Mutating a nanobody against a YxcD family protein

The target is a YxcD family protein from Alicyclobacillus: MFGRNRRDFELSEPDIADACCDFIANRLGCMPQDVLVQLTFSDEDGFGAEITVRGIREKPMQQLDLIDAIQEYVADRDRFRGGDSGVTHVELQFAEHRGVYAIVQFL

The starting nanobody, numbered sequentially along its chain, is: QVQLVESGGGLVQAGGSLRLSCAASGRTDGIKLMGWFRQAPGKEREFVAVVGWFSGITDYAHSVKGRFTISRDNAKNTVYLQMNSLKPEDTAVYYCAVLGYGPDGEYYLYWGQGTQVTVSS

The two are predicted to dock like this:
């Protein structure tokens, strides 16, 4: 309905790491502060994240896991603000001086 | 279940400052976001500010950006709203709110009872 008024926005590497902490904590039944996330990118493997929970390495997140985590993170914040956003499109990006970031569009 | 205890409301002159507090207790391990809403008489409740429970990353309504600052103390499960450069249009009942998730993936959004802020000209 308000197409051009609902613009793309970006999530920084810390934002994405926070989304991943919430995502992992929710699924493992621990606190987000117990989760350490290191975002990764390579030409060979694409996007991912190394996960450590209370000093123990866990299964790494793959690109689809990152997208899911970002979508949940954004939906939670939009829902808190009184929005009814359900669907987003997420594009992961890498830049040498920025690291990993994401472009998010409400559909 | 989460319980919210708000404090810090009151009467203040325009241009003044006020600090609200909200302490969460009970089952807090599912909380993802804490923040503030407000409702002026005859108006709908509106979003004011939110902070991520873990990250500390904040967001604000446009009308308060630059004047209000939300912060948290993780050890006390408490969020604060520092309100500076207050205007009469900031007069409202301010509600603390939490968004969290239960084990079944169902979200909850819970409000406190509110604290009155009155800004006189």
């Amino acid at each position: 309905m308000f197409g051009r008024n609902r613009r793309d926005f970006e999530l920084s590497e810390p934002d994405i790491a926070d989304a991943c902490c919430d995502f992992i904590a929710n699924r493992l039944g621990c606190m987000p502060q117990d989760v350490l996330v290191q975002l990764t990118f390579s030409d060979e493997d694409g996007f991912g994240a190394e996960i450590t929970v209370r000093g123990i390495r866990e299964k790494p997140m793959q690109q689809l896991d990152l997208i899911d985590a970002i979508q949940e993170y954004v939906a939670d914040r939009d829902r808190f603000r009184g929005g009814d956003s359900g669907v987003t499109h997420v594009e992961l990006q890498f830049a040498e001086h920025r690291g990993v970031y994401a472009i998010v569009q409400f559909l | 279940q989460v319980q919210l205890v708000e404090s810090g409301g009151g009467l203040v002159q325009a241009g003044g400052s006020l600090r609200l507090s909200c302490a969460a207790s009970g089952r807090t391990d599912g909380i993802k976001l804490m923040g503030w809403f407000r409702q002026a008489p005859g108006k709908e409740r509106e979003f004011v500010a939110v902070v991520g429970w873990f990250s500390g990353i904040t967001d604000y309504a446009h009308s308060v950006k630059g004047r209000f600052t939300i912060s948290r103390d993780n050890a006390k499960n408490t969020v604060y709203l520092q309100m500076n450069s207050l205007k009469p249009e900031d007069t409202a009942v301010y509600y603390c709110a939490v968004l969290g998730y239960g084990p079944d993936g169902e979200y909850y959004l819970y409000w406190g009872q509110g604290t009155q802020v009155t800004v006189s000209s």

Every structure and binding outcome here comes from computation rather than experiment.

Trial 1. The nanobody receives Leu33→Ile + Ser55→Asp + Leu99→Phe. Leu33 in CDR1 rests against target Asp76, Arg77 and Phe80, Ser55 in CDR2 hydrogen-bonds to target Asp18, and Leu99 in CDR3 meets target Asp76, Arg79 and Phe80. The predicted effect is strongly negative, so the starting design remains the incumbent, or best so far. No reliable bound arrangement emerges. Repulsion between the new aspartate and Asp18 is one possible cause.

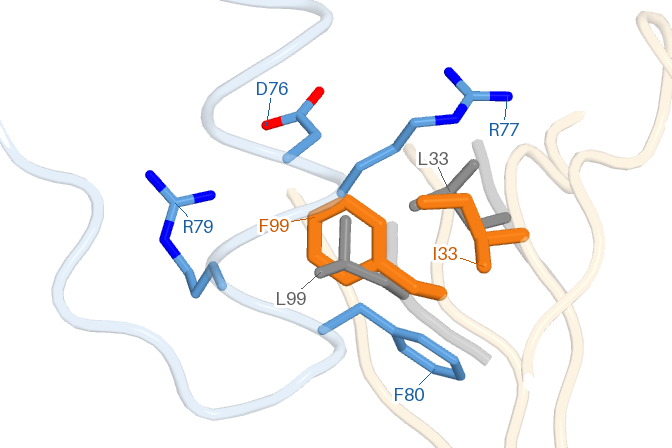
Leu99→Phe and Leu33→Ile near target Asp76, Arg77, Arg79 and Phe80, with old side chains gray, new ones orange and target residues blue. Here and below, any dashes link polar atoms that lie close in one sampled model; some don't hold up in repeat predictions, and the text doesn't count them.

Trial 2. Next comes Leu33→Met + Ile57→Trp + Tyr101→Phe. Leu33 touches target Asp76, Arg77 and Phe80, Ile57 in CDR2 lies against target Asp15, and Tyr101 in CDR3 hydrogen-bonds to target Asp76 and Arg79. The variant is a better predicted binder and becomes the incumbent. The nanobody shifts: Met33 keeps the leucine's partners, Trp57 contacts target Tyr73 and Arg77, and Phe101 gives up the hydrogen bonds. Binder Lys32 also gains a salt bridge to target Asp22. The broad indole may support this new seating, though no mutation is tested alone.

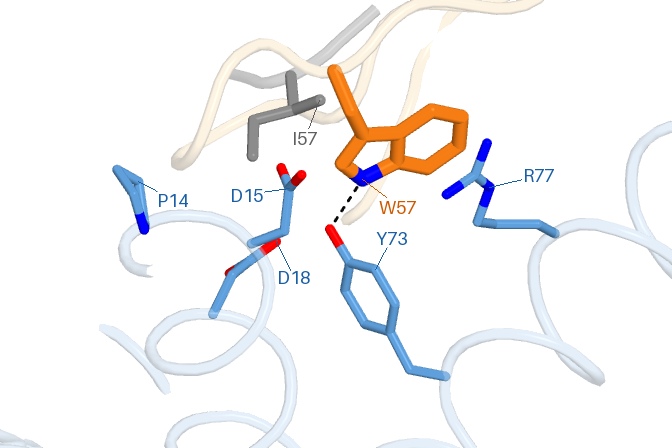
Ile57→Trp with target Pro14, Asp15, Asp18, Tyr73 and Arg77.

Trial 3. Tyr107→Arg replaces a CDR3 residue that hydrogen-bonds to target Asp76 and leans on both it and Arg79. This is predicted to boost binding greatly and is carried forward. Arg107 forms salt bridges with target Glu72 and Asp76, while binder Lys32 gains one with target Asp18. Glu72 and Asp76 lie about a helical turn apart, and engaging both probably outweighs repulsion from nearby Arg79.

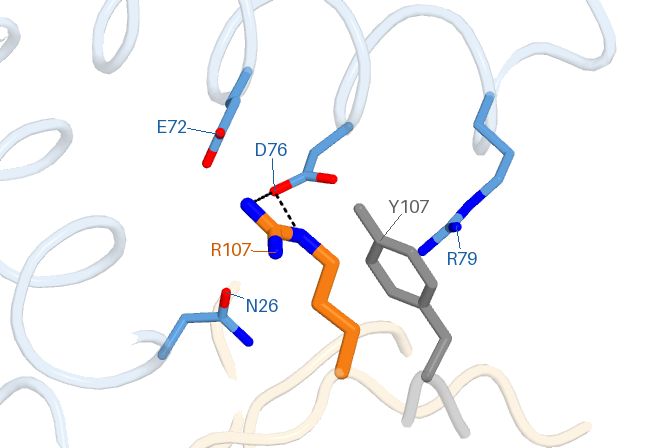
Tyr107→Arg with target Asn26, Glu72, Asp76 and Arg79.

Trial 4. The mutations are Trp57→Ile + Phe101→Tyr + Gly105→Tyr. Trp57 now lies on target Arg77, Phe101 on target Asp22 and Pro32, and the backbone of Gly105 in CDR3 hydrogen-bonds to target Asn26. The combination is predicted to destabilize the complex severely and is dropped. The variant cannot be placed with confidence, so contacts offer no explanation.

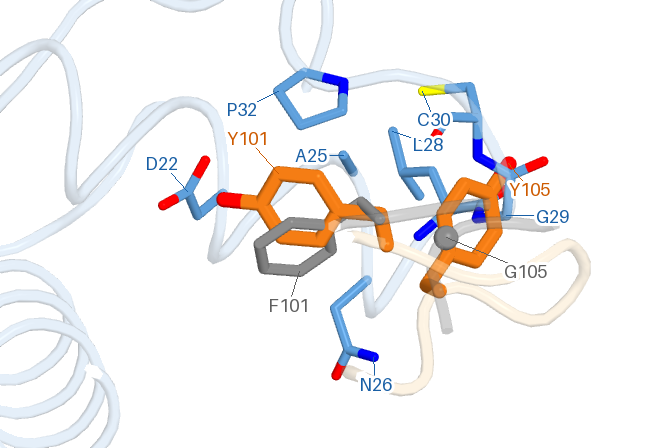
Phe101→Tyr and Gly105→Tyr, overlaid on the incumbent's pose, near target Asp22, Asn26, Gly29 and Pro32.

Trial 5. Met33→Val alters the CDR1 side chain spanning target Asp76, Arg77 and Phe80. The predicted effect is negative, and methionine stays. Val33 still touches Arg77 and Phe80 but no longer reaches Asp76. A short, branched side chain probably covers this stretch of helix less well than a long, flexible one.

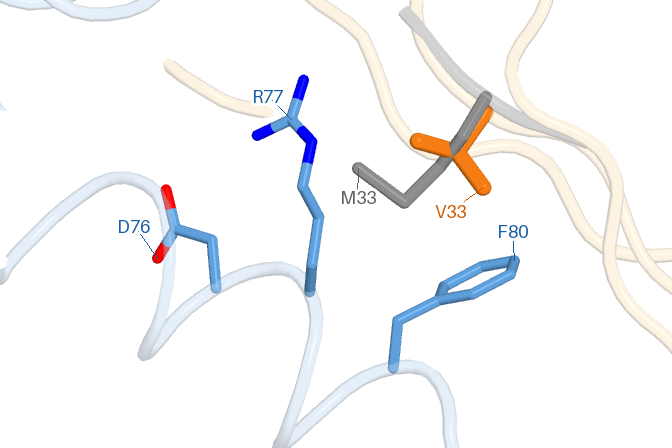
Met33→Val beside target Asp76, Arg77 and Phe80.

Trial 6. This trial combines Asp29→Tyr + Met33→Tyr + Pro103→Trp. In CDR1, the Asp29 backbone hydrogen-bonds to target Gln33 and Met33 covers target Asp76, Arg77 and Phe80, while Pro103 in CDR3 touches target Met31. The result is a much poorer predicted binder and is set aside. Tyr29 keeps the backbone bond and meets Met31, Tyr33 hydrogen-bonds to Arg77 but loses Asp76, and Trp103 only grazes the Met31 loop. The larger rings may add bulk without improving fit.

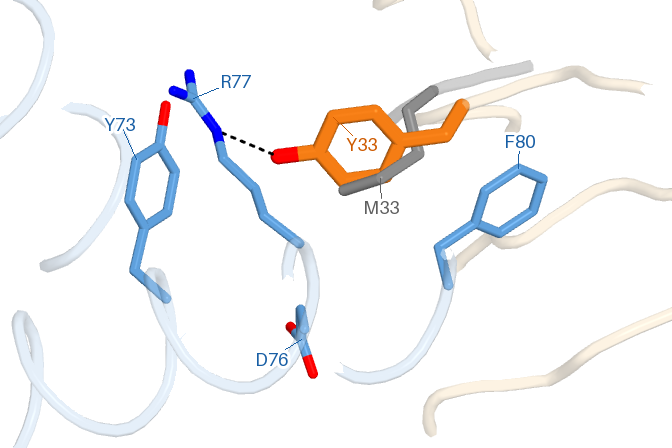
Met33→Tyr with target Tyr73, Asp76, Arg77 and Phe80.

Trial 7. Gly30→Met + Val98→Ser + Asp104→His changes peripheral residues. Gly30 in CDR1 skims target Met31, while in CDR3 Val98 brushes target Phe80 and Asp104 target Gly29 and Cys30. The set is predicted to diminish binding and is not kept. Met30 settles against Met31, but Ser98 and His104 remain marginal. Binder Arg107 loses its salt bridge to target Glu72, an indirect cost that may outweigh the added contact.

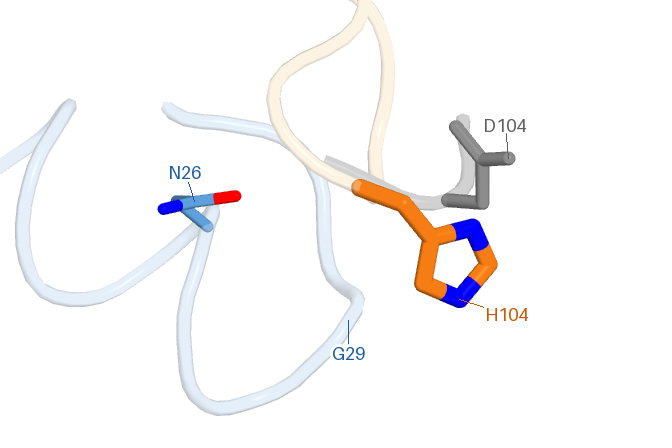
Asp104→His near target Asn26 and Gly29.

Trial 8. Gly35→Leu adds a side chain at the end of CDR1, where glycine scarcely contacts target Phe80. The predicted effect is strongly negative, and the incumbent stands. Leu35 touches Phe80, but binder Met33, Val50 and Ala97 all lose contact with it. Glycine apparently leaves room for the ring to sit among these residues.

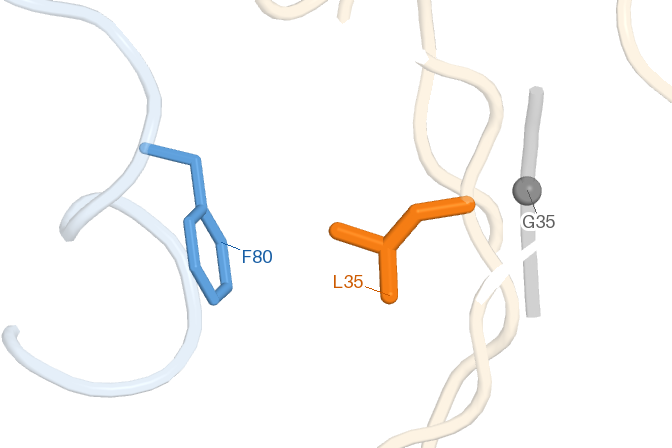
Gly35→Leu beside target Phe80.

Trial 9. In Asp29→Ser + Phe101→Tyr + Gly105→Tyr, the outgoing Asp29 and Gly105 make backbone hydrogen bonds to target Gln33 and Asn26, respectively, and Phe101 touches target Asp22 and Pro32. These mutations are predicted to diminish binding sharply and are discarded. Ser29 keeps its bond, Tyr101 retains only Pro32, and Tyr105 lies along target Gly29, Cys30 and Met31. Binder Lys32 swaps target Asp18 for Asp76, and binder Arg107 loses target Glu72, suggesting that the new loop contacts come at the expense of better charge pairing.

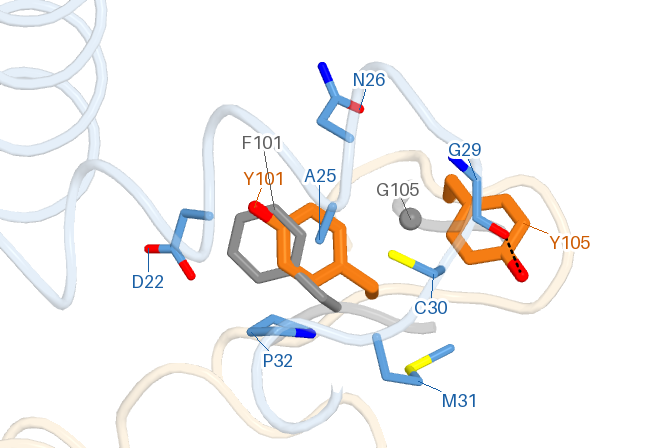
Gly105→Tyr and Phe101→Tyr with target Asp22, Asn26 and Gly29 through Pro32.

Trial 10. The next set is Asp29→Asn + Phe101→Ala + Gly102→Ser. Asp29 bonds through its backbone to target Gln33, Phe101 rests on target Asp22 and Pro32, and Gly102 in CDR3 grazes target Cys30 and Met31. A far poorer predicted binder results, leaving the incumbent in place. Asn29 touches Met31 instead of Gln33, and neither Ala101 nor Ser102 holds a lasting contact. Binder Pro103 also leaves Met31, so losing the ring or the flexible glycine may unsettle CDR3.

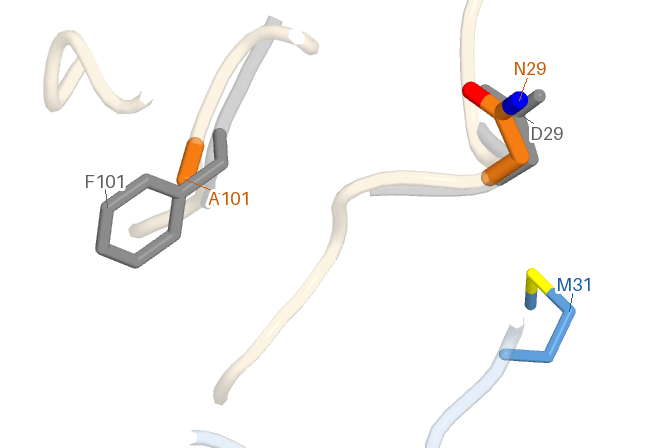
Phe101→Ala and Asp29→Asn near target Met31, with the incumbent overlaid on the variant's pose.

Trial 11. Gly35→Met returns to the glycine lying just at the edge of target Phe80. It is predicted to destabilize the complex greatly, so glycine stays. Met35 contacts the ring, while binder Ala97 loses it. Together with the leucine result, this suggests that even a flexible side chain takes up space Phe80 needs.

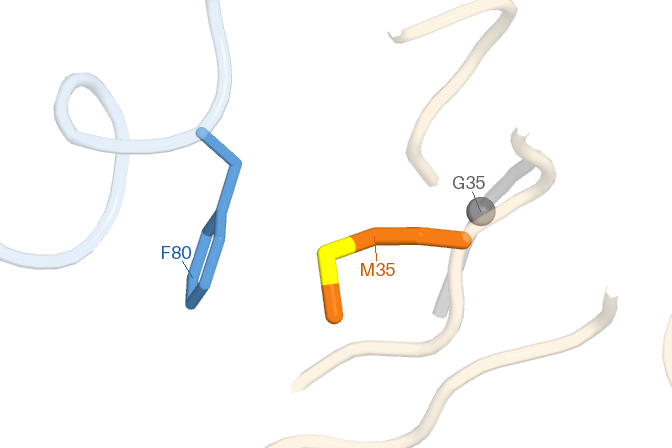
Gly35→Met beside target Phe80.

Trial 12. Ala97→Gly + Leu99→Ser + Leu109→Lys changes CDR3 residues that all press against target Phe80. The predicted effect is positive, and all three join the incumbent. Gly97 hardly reaches the ring, Ser99 still touches it, and Lys109 both lies against Phe80 and hydrogen-bonds to its backbone. Binder Phe54 gains contact with target Pro14 and Asp18. Smaller neighbors may seat the ring better, while lysine offers a hydrocarbon stem with a polar tip, but their contributions cannot be separated.

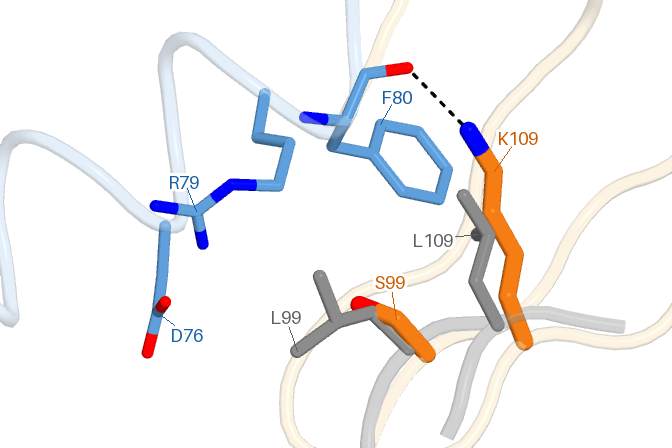
Leu109→Lys and Leu99→Ser with target Asp76, Arg79 and Phe80.

Trial 13. Trp57→Phe + Gly105→Asp + Lys109→Asp replaces residues that engage target Arg77, Asn26 and Phe80, respectively. The variant is a much poorer predicted binder and is dropped. Phe57 stays on Arg77, Asp105 touches target Gly29, and Asp109 trades Phe80 for a salt bridge with target Arg79. Binder Arg107 loses target Glu72. Despite the new bridge, extra negative charge in CDR3 may suit the nearby target acids poorly.

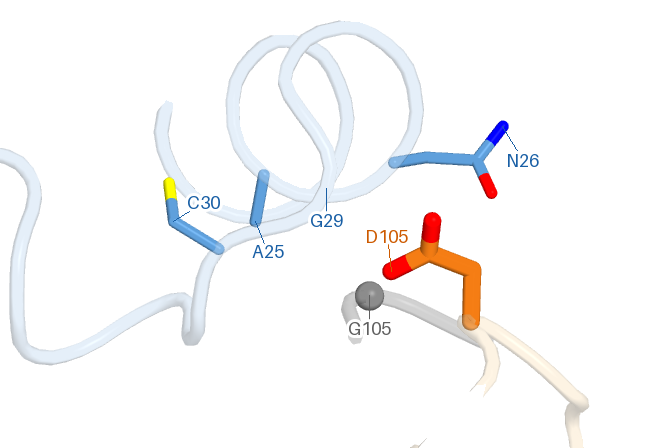
Gly105→Asp with target Ala25, Asn26, Gly29 and Cys30.

Trial 14. The mutations are Asp29→Phe + Trp57→Phe + Gly105→Tyr. Trp57 leans on target Arg77, and the other two make backbone hydrogen bonds to target Gln33 and Asn26. The predicted effect is large and negative, so none is kept. Without a dependable model of the complex the cause is unclear, although every set replacing Gly105 so far has fared badly.

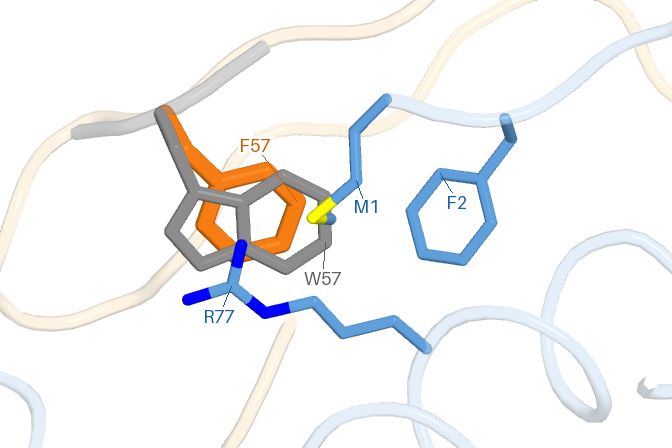
Trp57→Phe, overlaid on the incumbent's pose, with target Met1, Phe2 and Arg77.

Trial 15. Arg27→Tyr + Trp57→Glu + Asp59→Trp spans two loops. Arg27 in CDR1 has no lasting target contact, while in CDR2 Trp57 touches target Arg77 and Asp59 forms a salt bridge with target Arg81. The set is predicted to diminish binding greatly and is rejected. Its placement is too uncertain to assign new contacts, but removing both the indole and the charged partner of Arg81 plausibly weakens the hold of CDR2.

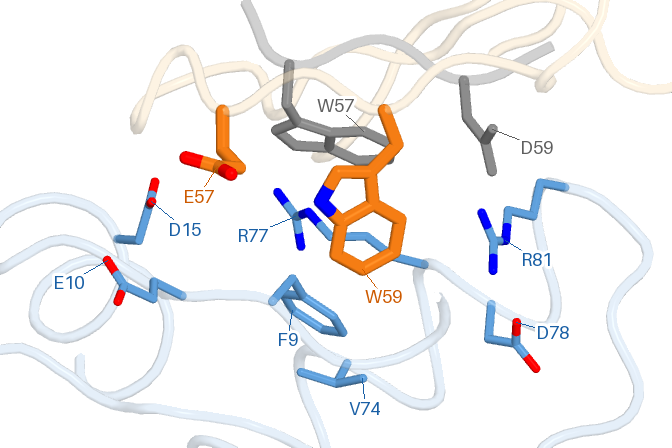
Asp59→Trp and Trp57→Glu with target residues including Asp15, Arg77, Asp78 and Arg81.

Trial 16. In Trp57→Ile + Asp59→Glu + Val98→Leu, the outgoing residues respectively rest on target Arg77, pair with target Arg81 and brush target Phe80. The combination is predicted to destabilize the complex markedly, and the incumbent holds. Ile57 makes a backbone hydrogen bond to Arg77, Glu59 bridges both arginines, and Leu98 remains peripheral. Binder Lys32, Met33 and Phe54 each lose some packing, which may cost more than the added polar contacts return.

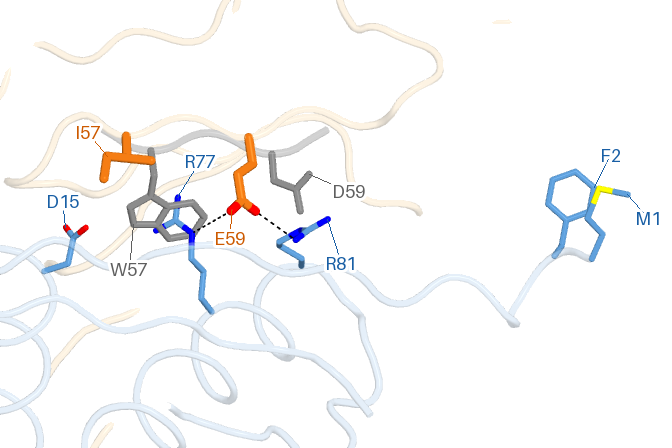
Asp59→Glu and Trp57→Ile with target Met1, Phe2, Asp15, Arg77 and Arg81.

The best design overall comes from trial 12 and carries Leu33→Met + Ile57→Trp + Ala97→Gly + Leu99→Ser + Tyr101→Phe + Tyr107→Arg + Leu109→Lys. It is a far better predicted binder than the start, with a confidently modelled interface.

Its sequence is: QVQLVESGGGLVQAGGSLRLSCAASGRTDGIKMMGWFRQAPGKEREFVAVVGWFSGWTDYAHSVKGRFTISRDNAKNTVYLQMNSLKPEDTAVYYCGVSGFGPDGERYKYWGQGTQVTVSS

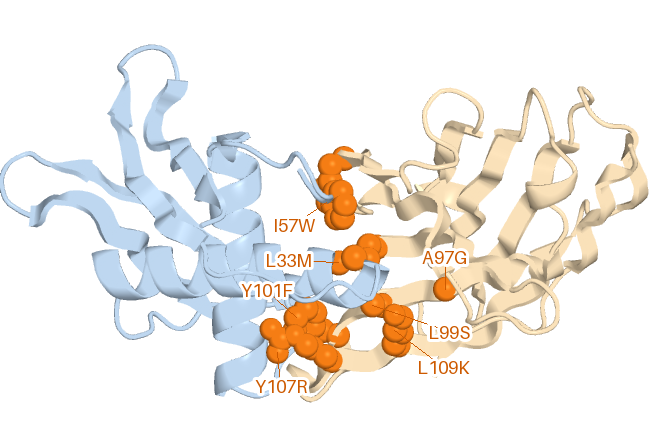
The final complex, with the target pale blue, the binder pale orange and side chains that differ from the start as orange spheres.

The predictions favor a binder that surrounds target Phe80 without crowding it. Binder Met33, framework Phe37, Val50, Ser99 and Lys109 line that site, and Gly35 appears to keep it open. At position 33, flexible methionine is preferred to the shorter valine.

Around this site, they favor complementary charges: binder Arg107 against target Glu72 and Asp76, binder Lys32 against target Asp18 and Asp22, and binder Asp59 against target Arg81. Arginine at 107 is the only gain traced to a single mutation. Aromatic Trp57 on target Arg77 and Phe101 on target Asp22 and Pro32 also belong to the favored interface, as do compact Pro103 and Gly105 near target Met31 and Asn26, although the evidence for these comes only from combined mutations.

The predictions argue against filling binder position 35, and against combinations that add bulk or negative charge at 105 or remove the tryptophan at 57. A new contact is best judged together with the packing and salt bridges that disappear elsewhere.